# Reshaping a nanobody against an NTF2-related export protein

The target is an NTF2-related export protein from Chelicerata, possibly a single domain of it: MTDKRSKVDLSGQSGIDFSKLFYETMDKKRHLVSNLYLDTATLVWNGNPYQGKENISKFYETLPVSSTDIRSVDAQPILDEYVQGQTTVLVSVSGIVKFTGRSSTLYSESFLLTAQQGSSGNVWKIVSDCFRFHETLS

The starting nanobody, numbered sequentially along the chain: DVQLQASGGGSVQAGGSLRLSCVASQNIFDIPLMGWYRQVPGSQRERVALIFVITKIYAGSVEGRFTISRDNAKNSIYLQMNNLKPEDSAVYYCRAFKRGSYWGQGTQVTVSS

Here is the predicted structure of the unmutated complex.
Amino acid sequence: MTDKRSKVDLSGQSGIDFSKLFYETMDKKRHLVSNLYLDTATLVWNGNPYQGKENISKFYETLPVSSTDIRSVDAQPILDEYVQGQTTVLVSVSGIVKFTGRSSTLYSESFLLTAQQGSSGNVWKIVSDCFRFHETLS
Amino acid sequence: DVQLQASGGGSVQAGGSLRLSCVASQNIFDIPLMGWYRQVPGSQRERVALIFVITKIYAGSVEGRFTISRDNAKNSIYLQMNNLKPEDSAVYYCRAFKRGSYWGQGTQVTVSS
Repeated sequence: MTDKRSKVDLSGQSGIDFSKLFYETMDKKRHLVSNLYLDTATLVWNGNPYQGKENISKFYETLPVSSTDIRSVDAQPILDEYVQGQTTVLVSVSGIVKFTGRSSTLYSESFLLTAQQGSSGNVWKIVSDCFRFHETLS
Repeated sequence: DVQLQASGGGSVQAGGSLRLSCVASQNIFDIPLMGWYRQVPGSQRERVALIFVITKIYAGSVEGRFTISRDNAKNSIYLQMNNLKPEDSAVYYCRAFKRGSYWGQGTQVTVSS
């Protein structure tokens, strides 16, 4: 029994669950995706920075409808052994995204997540997000 | 595997400054999260500063005195340490987060009163 194991190992499971929720929201409920971000979060999207939840929301509303196929998810905890109860997780995603009017494109996205205690358990929020296109699949 | 080489440590009087450098063996463009940790003998390594692309996060004890930065063209991150105090004395390590965690060898910082 360790704090990590006895509290449920959320780093791996949370990374997968969060990624599924994020892209489902992005693809099907775009207007709600900014709720996954802290008010002070930063997004860097293909090298373009967006500071704050409101600016991130405005940016996402400019994008076409998307369909995302997640190919891999890696999660690792960023633990400070002197700070009990705080959970910060790096989630790295790779996959294929298809924006309406564009070719399917390989992408990577990294989330720095933090857990906040909510009334029904932990709520994961994005502290910082980095998204990049890679290769277009024609 | 990422190989990291830290340098720039040394001895300095309290109130002085040092700049640490960490050079990676791979293009750090693909490593969004990197940082600096420090360790005194008999203690665990503690987080000093992280940089996630452009977002900088500091331990409370160093905020306002230390600045982390990143230069993708040089495959490097840096730690500018100003107004150094004796309690900043430690071995400083750089860290890269890429499918697991990679550490550089340490560089000693010694601050005398």

All structures and binding outcomes here are computed predictions, and none has been checked by experiment.

1. The first variant tries R99V, and predicted binding holds about steady. Arg99, in the nanobody's CDR3, only grazes the target's Gln76, and the shorter valine makes no lasting contact at all. The long, charged side chain seems to contribute little in this design. The starting sequence remains the template, the best design so far and the one that receives the next substitutions.

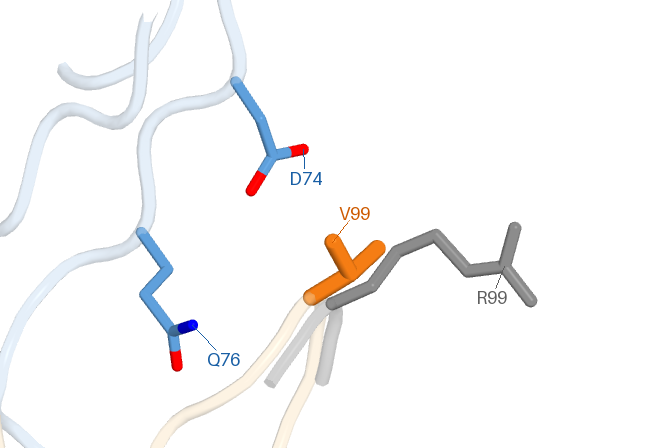
R99V near the target's Asp74 and Gln76, with the old side chain in gray, the new one in orange and target residues in blue. Throughout, dashed lines are the polar contacts of just the one model drawn; only those that persist from model to model count as bonds in the text.

2. With V53I + F97N applied, binding is predicted to be much reduced. In the template, Val53 of CDR2 rests against the target's Val44 and Cys130, while Phe97 of CDR3 covers its Gln76, Ile78 and Leu90. The variant has no reliably modelled placement, so its contacts are unknown. Putting a small, polar asparagine over a largely greasy patch looks like the harsher change, but this pair cannot separate it from the extra bulk of isoleucine. Neither is kept.

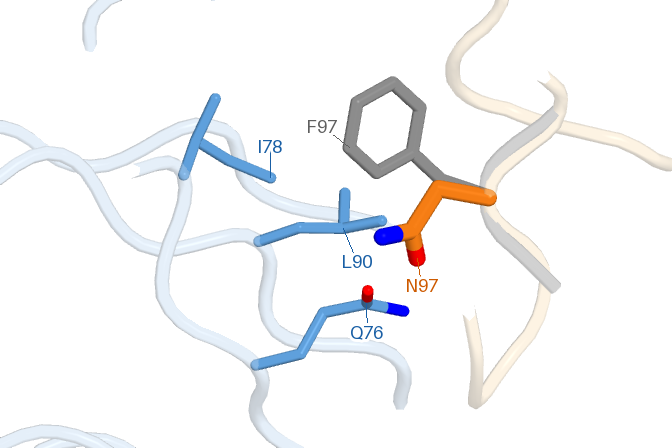
F97N laid onto the template's pose, with the target's Gln76, Ile78 and Leu90.

3. With I54R + F97Y, predicted binding comes out far weaker than for the template. Ile54 of CDR2 normally lies on the target's Thr42 and Val44, and again the model cannot settle on a bound arrangement. Arginine would bring a charge to a small, uncharged patch, and tyrosine would add a hydroxyl to the ring that sits against the target's Ile78 and Leu90. Burying a polar group without a partner is costly, so either could be responsible. The template stays.

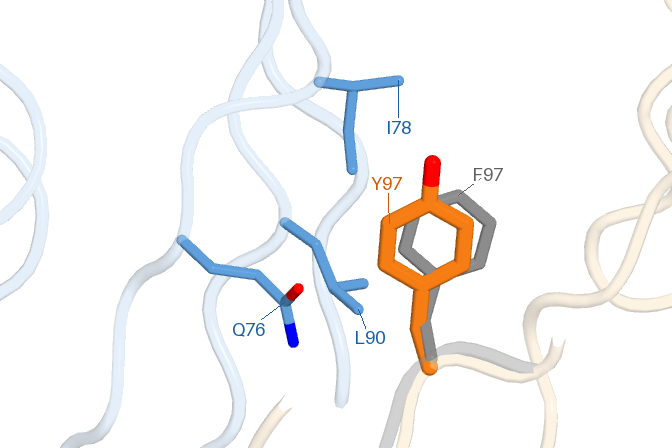
F97Y laid onto the template's pose, with the target's Gln76, Ile78 and Leu90.

4. The F52L variant is expected to bind far more weakly than the template. Phe52 of CDR2 has the broadest footprint of any binder residue, reaching Leu90, Ser110, Leu112, Ser128, Asp129 and Cys130 on the target's strands. With leucine, no convincing complex forms in the model. Leucine is also hydrophobic, which suggests that this site needs the size and flat face of the phenyl ring as well. Phe52 is retained.

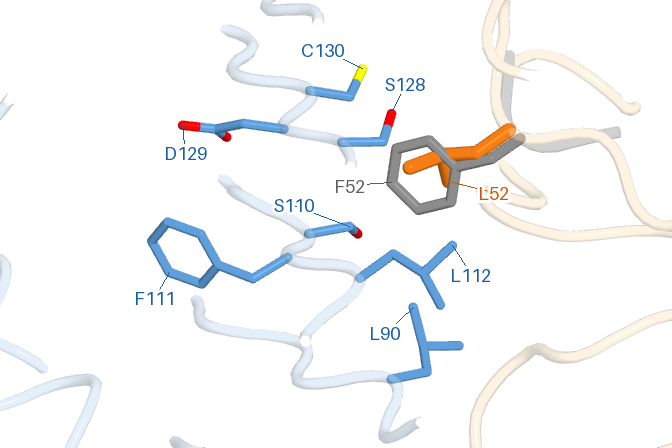
F52L with the target's Leu90, Ser110, Phe111, Leu112, Ser128, Asp129 and Cys130.

5. For predicted binding, V53F is roughly neutral. Valine touches the target's Val44 and Cys130, whereas phenylalanine keeps only Cys130. Other contacts shuffle: the binder's Pro32 gains the target's Leu90 as Phe97 loses it, Phe52 trades Cys130 for Phe111, and Thr55 settles against Ser128. The gains and losses appear to cancel, and the template keeps valine. That position 53 accepts so large a residue casts more suspicion on F97N in variant 2, although V53I has not been tested alone.

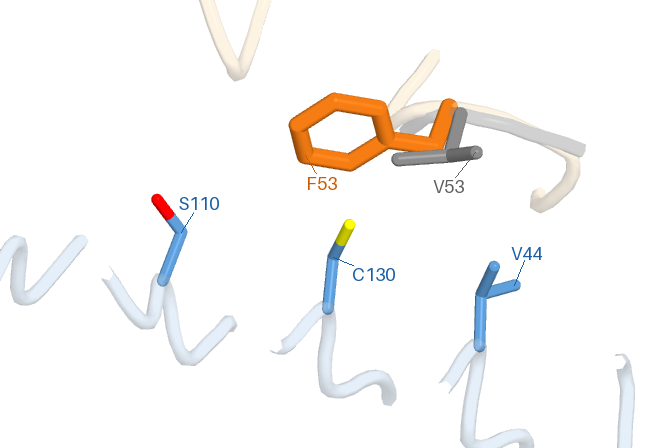
V53F with the target's Val44, Ser110 and Cys130.

6. The next variant tries D30S + F97L, and modelled binding drops. Asp30 in CDR1 forms a salt bridge with the target's Arg132, and serine offers no stable contact in its place. In CDR3, Leu97 still meets the target's Gln76 and Leu90 but no longer reaches Ile78. Each substitution gives something up, so the loss cannot be pinned on just one. Both are dropped.

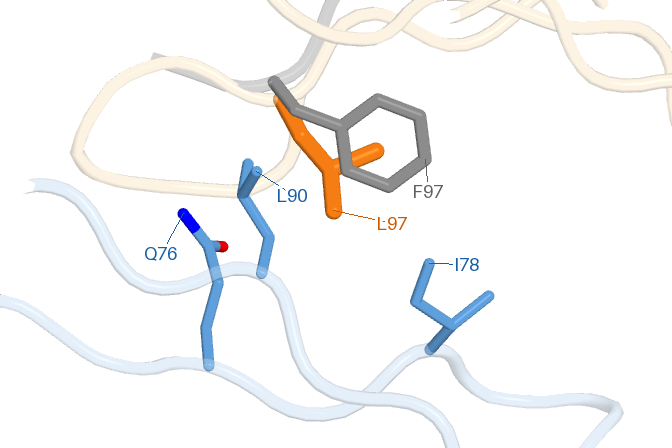
F97L with the target's Gln76, Ile78 and Leu90.

7. With D30W + T55Y applied, predicted binding is enhanced. Trp30 gives up the salt bridge and instead lies against the target's Arg132 and His134. In CDR2, Thr55's hydrogen bond to the target's Ser128 gives way to a tyrosine spread over Leu112, Val127 and Ser128. The binder's Ile57 and Arg99 also pick up the target's Tyr82 and Asp74, respectively. Aromatic rings suit both arginine's flat charged group and aliphatic side chains, and the wider coverage plausibly outweighs the lost polar bonds, though the share of each substitution is unknown. This variant becomes the template.

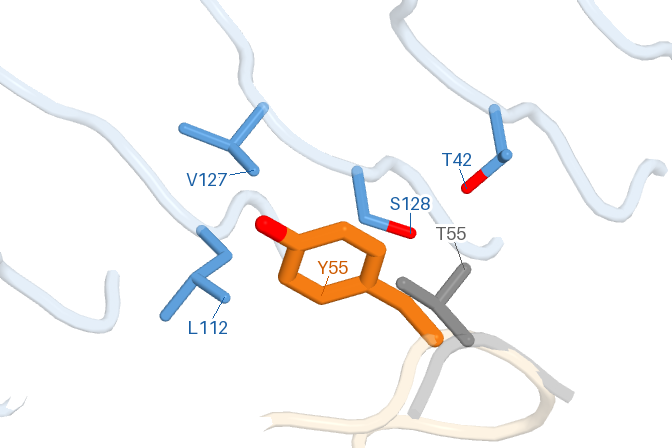
T55Y with the target's Thr42, Leu112, Val127 and Ser128.

8. With L50M + I54W, computed binding comes out far weaker than for the template. Both positions are in CDR2, where Leu50 just brushes the target's Ile78 and Ile54 sits on its Val44. The variant yields no trustworthy bound structure. Tryptophan may be too bulky for the spot isoleucine fills, but a contribution from methionine cannot be excluded. Neither goes forward.

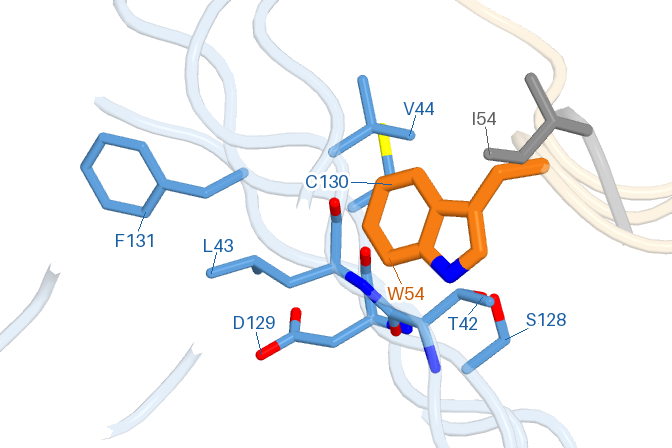
I54W laid onto the template's pose, with the target's Thr42 to Val44 and Ser128 to Phe131.

9. The I54L variant is predicted to show weaker binding than the template. Where isoleucine nestles against the target's Val44, leucine only skims Val44 and Pro49. The binder's Ile57 and Arg99 also lose their contacts with the target's Tyr82 and Asp74. The two side chains are isomers, differing only in where they branch, so shape seems to matter here. A close fit would also agree with the poor predictions for the pairs containing arginine or tryptophan at this position. Ile54 stays.

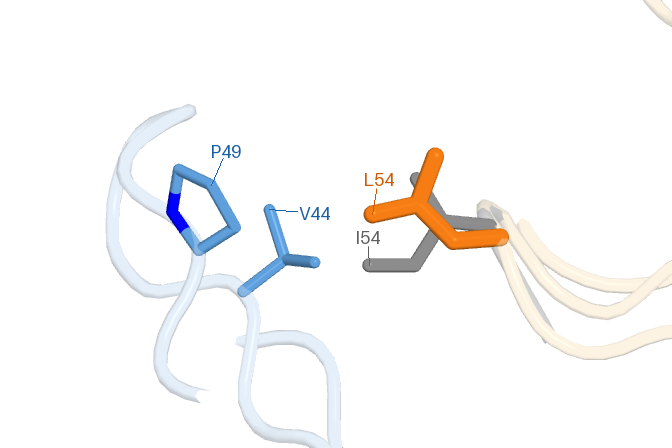
I54L with the target's Val44 and Pro49.

10. For binding to the target, L50D is predicted to be highly detrimental. Leu50 makes only a glancing contact with the target's Ile78, yet with aspartate the model finds no dependable way to dock the nanobody. So light a contact does not explain so large a loss. Perhaps a charge is poorly tolerated beside this hydrophobic residue, or perhaps leucine helps hold CDR2 in shape. The template is unchanged.

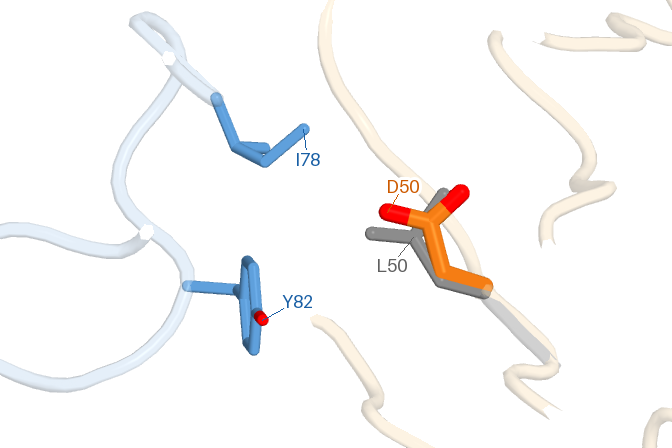
L50D laid onto the template's pose, with the target's Ile78 and Tyr82.

11. This variant tries F52H + R99S, and predicted binding falls sharply. In the template, Phe52 still spans the target's strands from Leu90 to Cys130, and Arg99 now hydrogen-bonds to the target's Ser72 and leans on Asp74. No credible complex emerges for the variant. Histidine keeps a flat ring but is smaller and more polar, so it is the likelier cause given the result for F52L, though serine would also forfeit arginine's reach. Both are discarded.

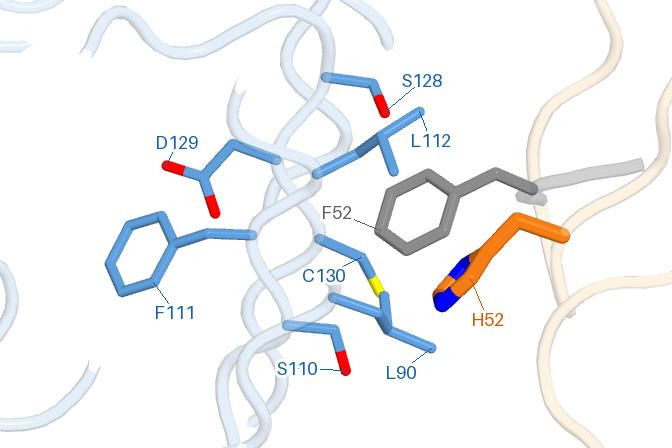
F52H with the target's Leu90, Ser110, Phe111, Leu112, Ser128, Asp129 and Cys130.

12. With R95V applied, binding is expected to improve. Position 95 lies at the base of CDR3, and neither arginine nor valine holds a steady contact with the target. Elsewhere, the binder's Phe97 regains its packing on the target's Gln76, while Ile57 lets go of Tyr82. These shifts do not clearly account for the gain, which may be indirect, such as a better-seated CDR3. Val95 joins the template.

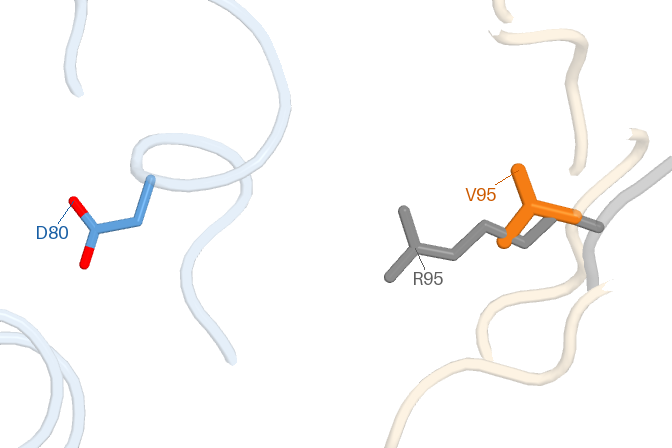
R95V with the target's Asp80.

13. With S101A, modelled binding comes out about equal to the template's. Serine and alanine at this CDR3 position both make only faint contact with the target's Gln76. The hydroxyl apparently adds little here, and with nothing gained by removing it, Ser101 stays.

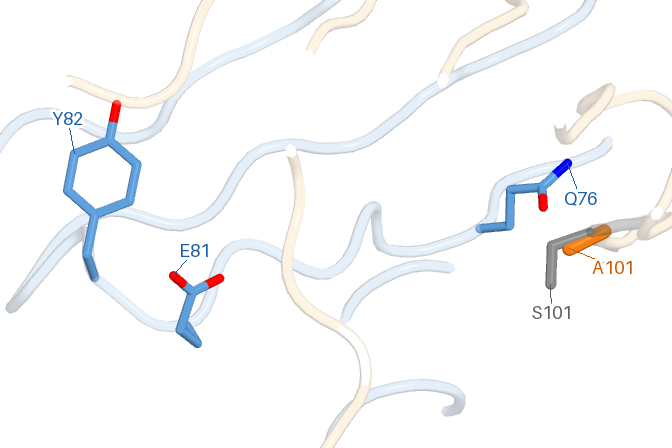
S101A with the target's Gln76, Glu81 and Tyr82.

14. The R99S variant is expected to bind on par with the template. Arg99's packing on the target's Asp74 fades to serine's light touch on Asp74 and Gln76, while the binder's Lys98 gains a backbone hydrogen bond to Gln76. Together with R99V, this marks position 99 as tolerant. It also points to F52H as the main problem in variant 11, although the template has since changed at position 95. Arginine is retained.

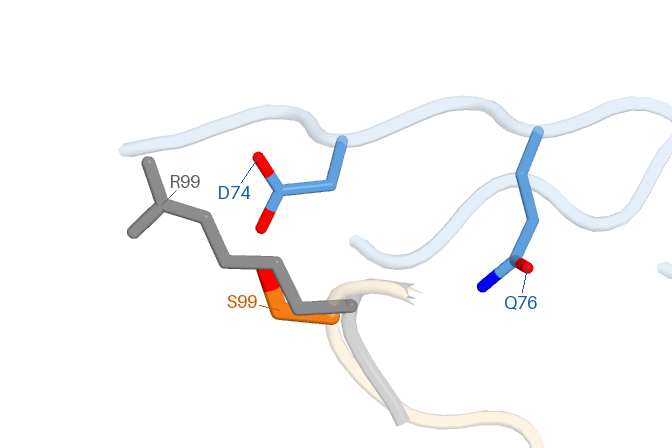
R99S with the target's Asp74 and Gln76.

15. For predicted binding, P32F + K98H is beneficial. Pro32 in CDR1 touches only the target's Ser110, whereas phenylalanine extends over Ser110, Cys130 and Arg132, and the nearby Trp30 gains the target's Ser108. In CDR3, His98 merely grazes the target's Gln76, just as lysine does. The contacts suggest that the new phenyl ring matters more, by covering more of the strand surface, but neither substitution is tested alone. Both enter the template.

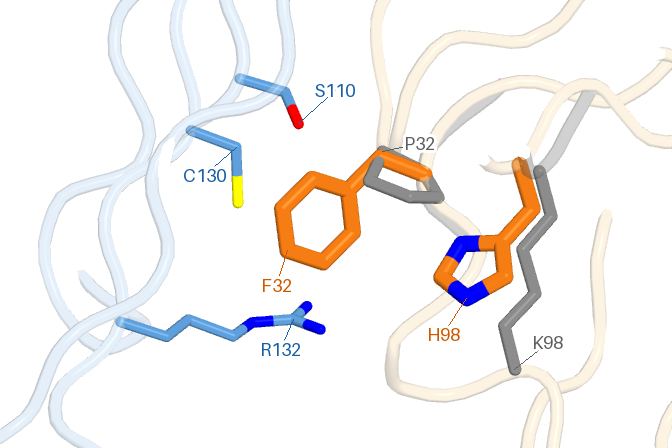
P32F + K98H with the target's Ser110, Cys130 and Arg132.

16. The next variant tries G100F, and computed binding drops steeply. Gly100 in CDR3 makes a backbone hydrogen bond to the target's Gln76, which phenylalanine hardly contacts. The binder's His98 picks up a backbone bond to Gln76, and Ile31 and Ile54 gain the target's Cys130 and Thr42. In CDR1, however, Phe29 loses its backbone bond to the target's Arg132, and Trp30 comes away from Ser108 and Arg132. Glycine permits backbone shapes that other residues resist, so replacing it may distort CDR3 and shift the whole nanobody. Gly100 is kept.

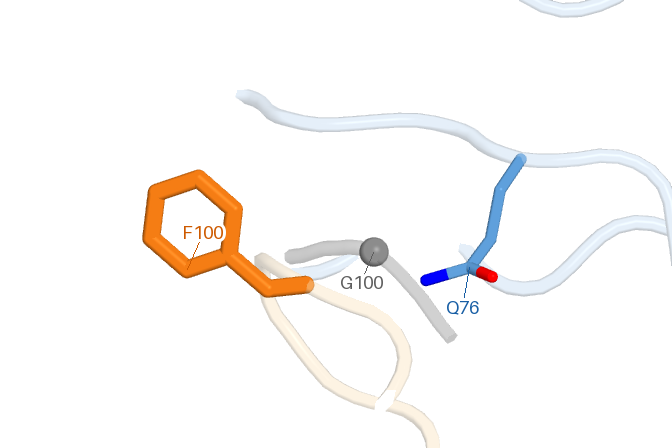
G100F with the target's Gln76.

The best design overall is variant 15, which carries D30W + P32F + T55Y + R95V + K98H. It has a confidently modelled interface and is predicted to bind far better than the starting nanobody.

Its sequence is: DVQLQASGGGSVQAGGSLRLSCVASQNIFWIFLMGWYRQVPGSQRERVALIFVIYKIYAGSVEGRFTISRDNAKNSIYLQMNNLKPEDSAVYYCVAFHRGSYWGQGTQVTVSS

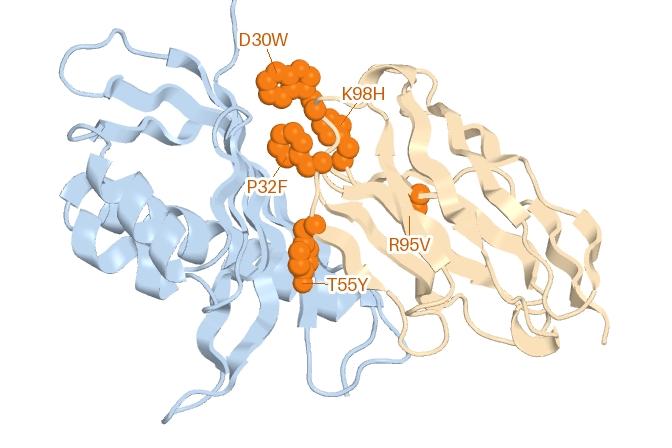
The whole final complex, with the target in pale blue, the binder in pale orange and the side chains that differ from the start as orange spheres.

Against this target, the predictions favor broad aromatic coverage of the strands. Binder position 52 does best as phenylalanine, spanning the target's Leu90, Ser110, Leu112 and Ser128 to Cys130. Around it, the favored design has Trp30 and Phe32 against the target's Arg132, and Tyr55 over its Leu112 and Val127, though each arrived as half of a pair. The binder's Leu33 and Phe97 cover the target's Ile78, and every variant replacing Phe97 is predicted to be worse, always alongside a second change.

The predictions also favor isoleucine at binder position 54 against the target's Val44, glycine at 100 for its backbone bond to Gln76, and valine over arginine at 95. In the final model, the framework residues Tyr37, Glu46 and Arg47 add polar contacts with the target's Leu79, Tyr82 and Asp80, respectively, but their importance is untested. Binder positions 53, 99 and 101 look more forgiving. The changes to avoid, on these predictions, are a smaller or more polar residue at 52, a differently shaped one at 54, a negative charge at 50 and a bulky side chain at 100.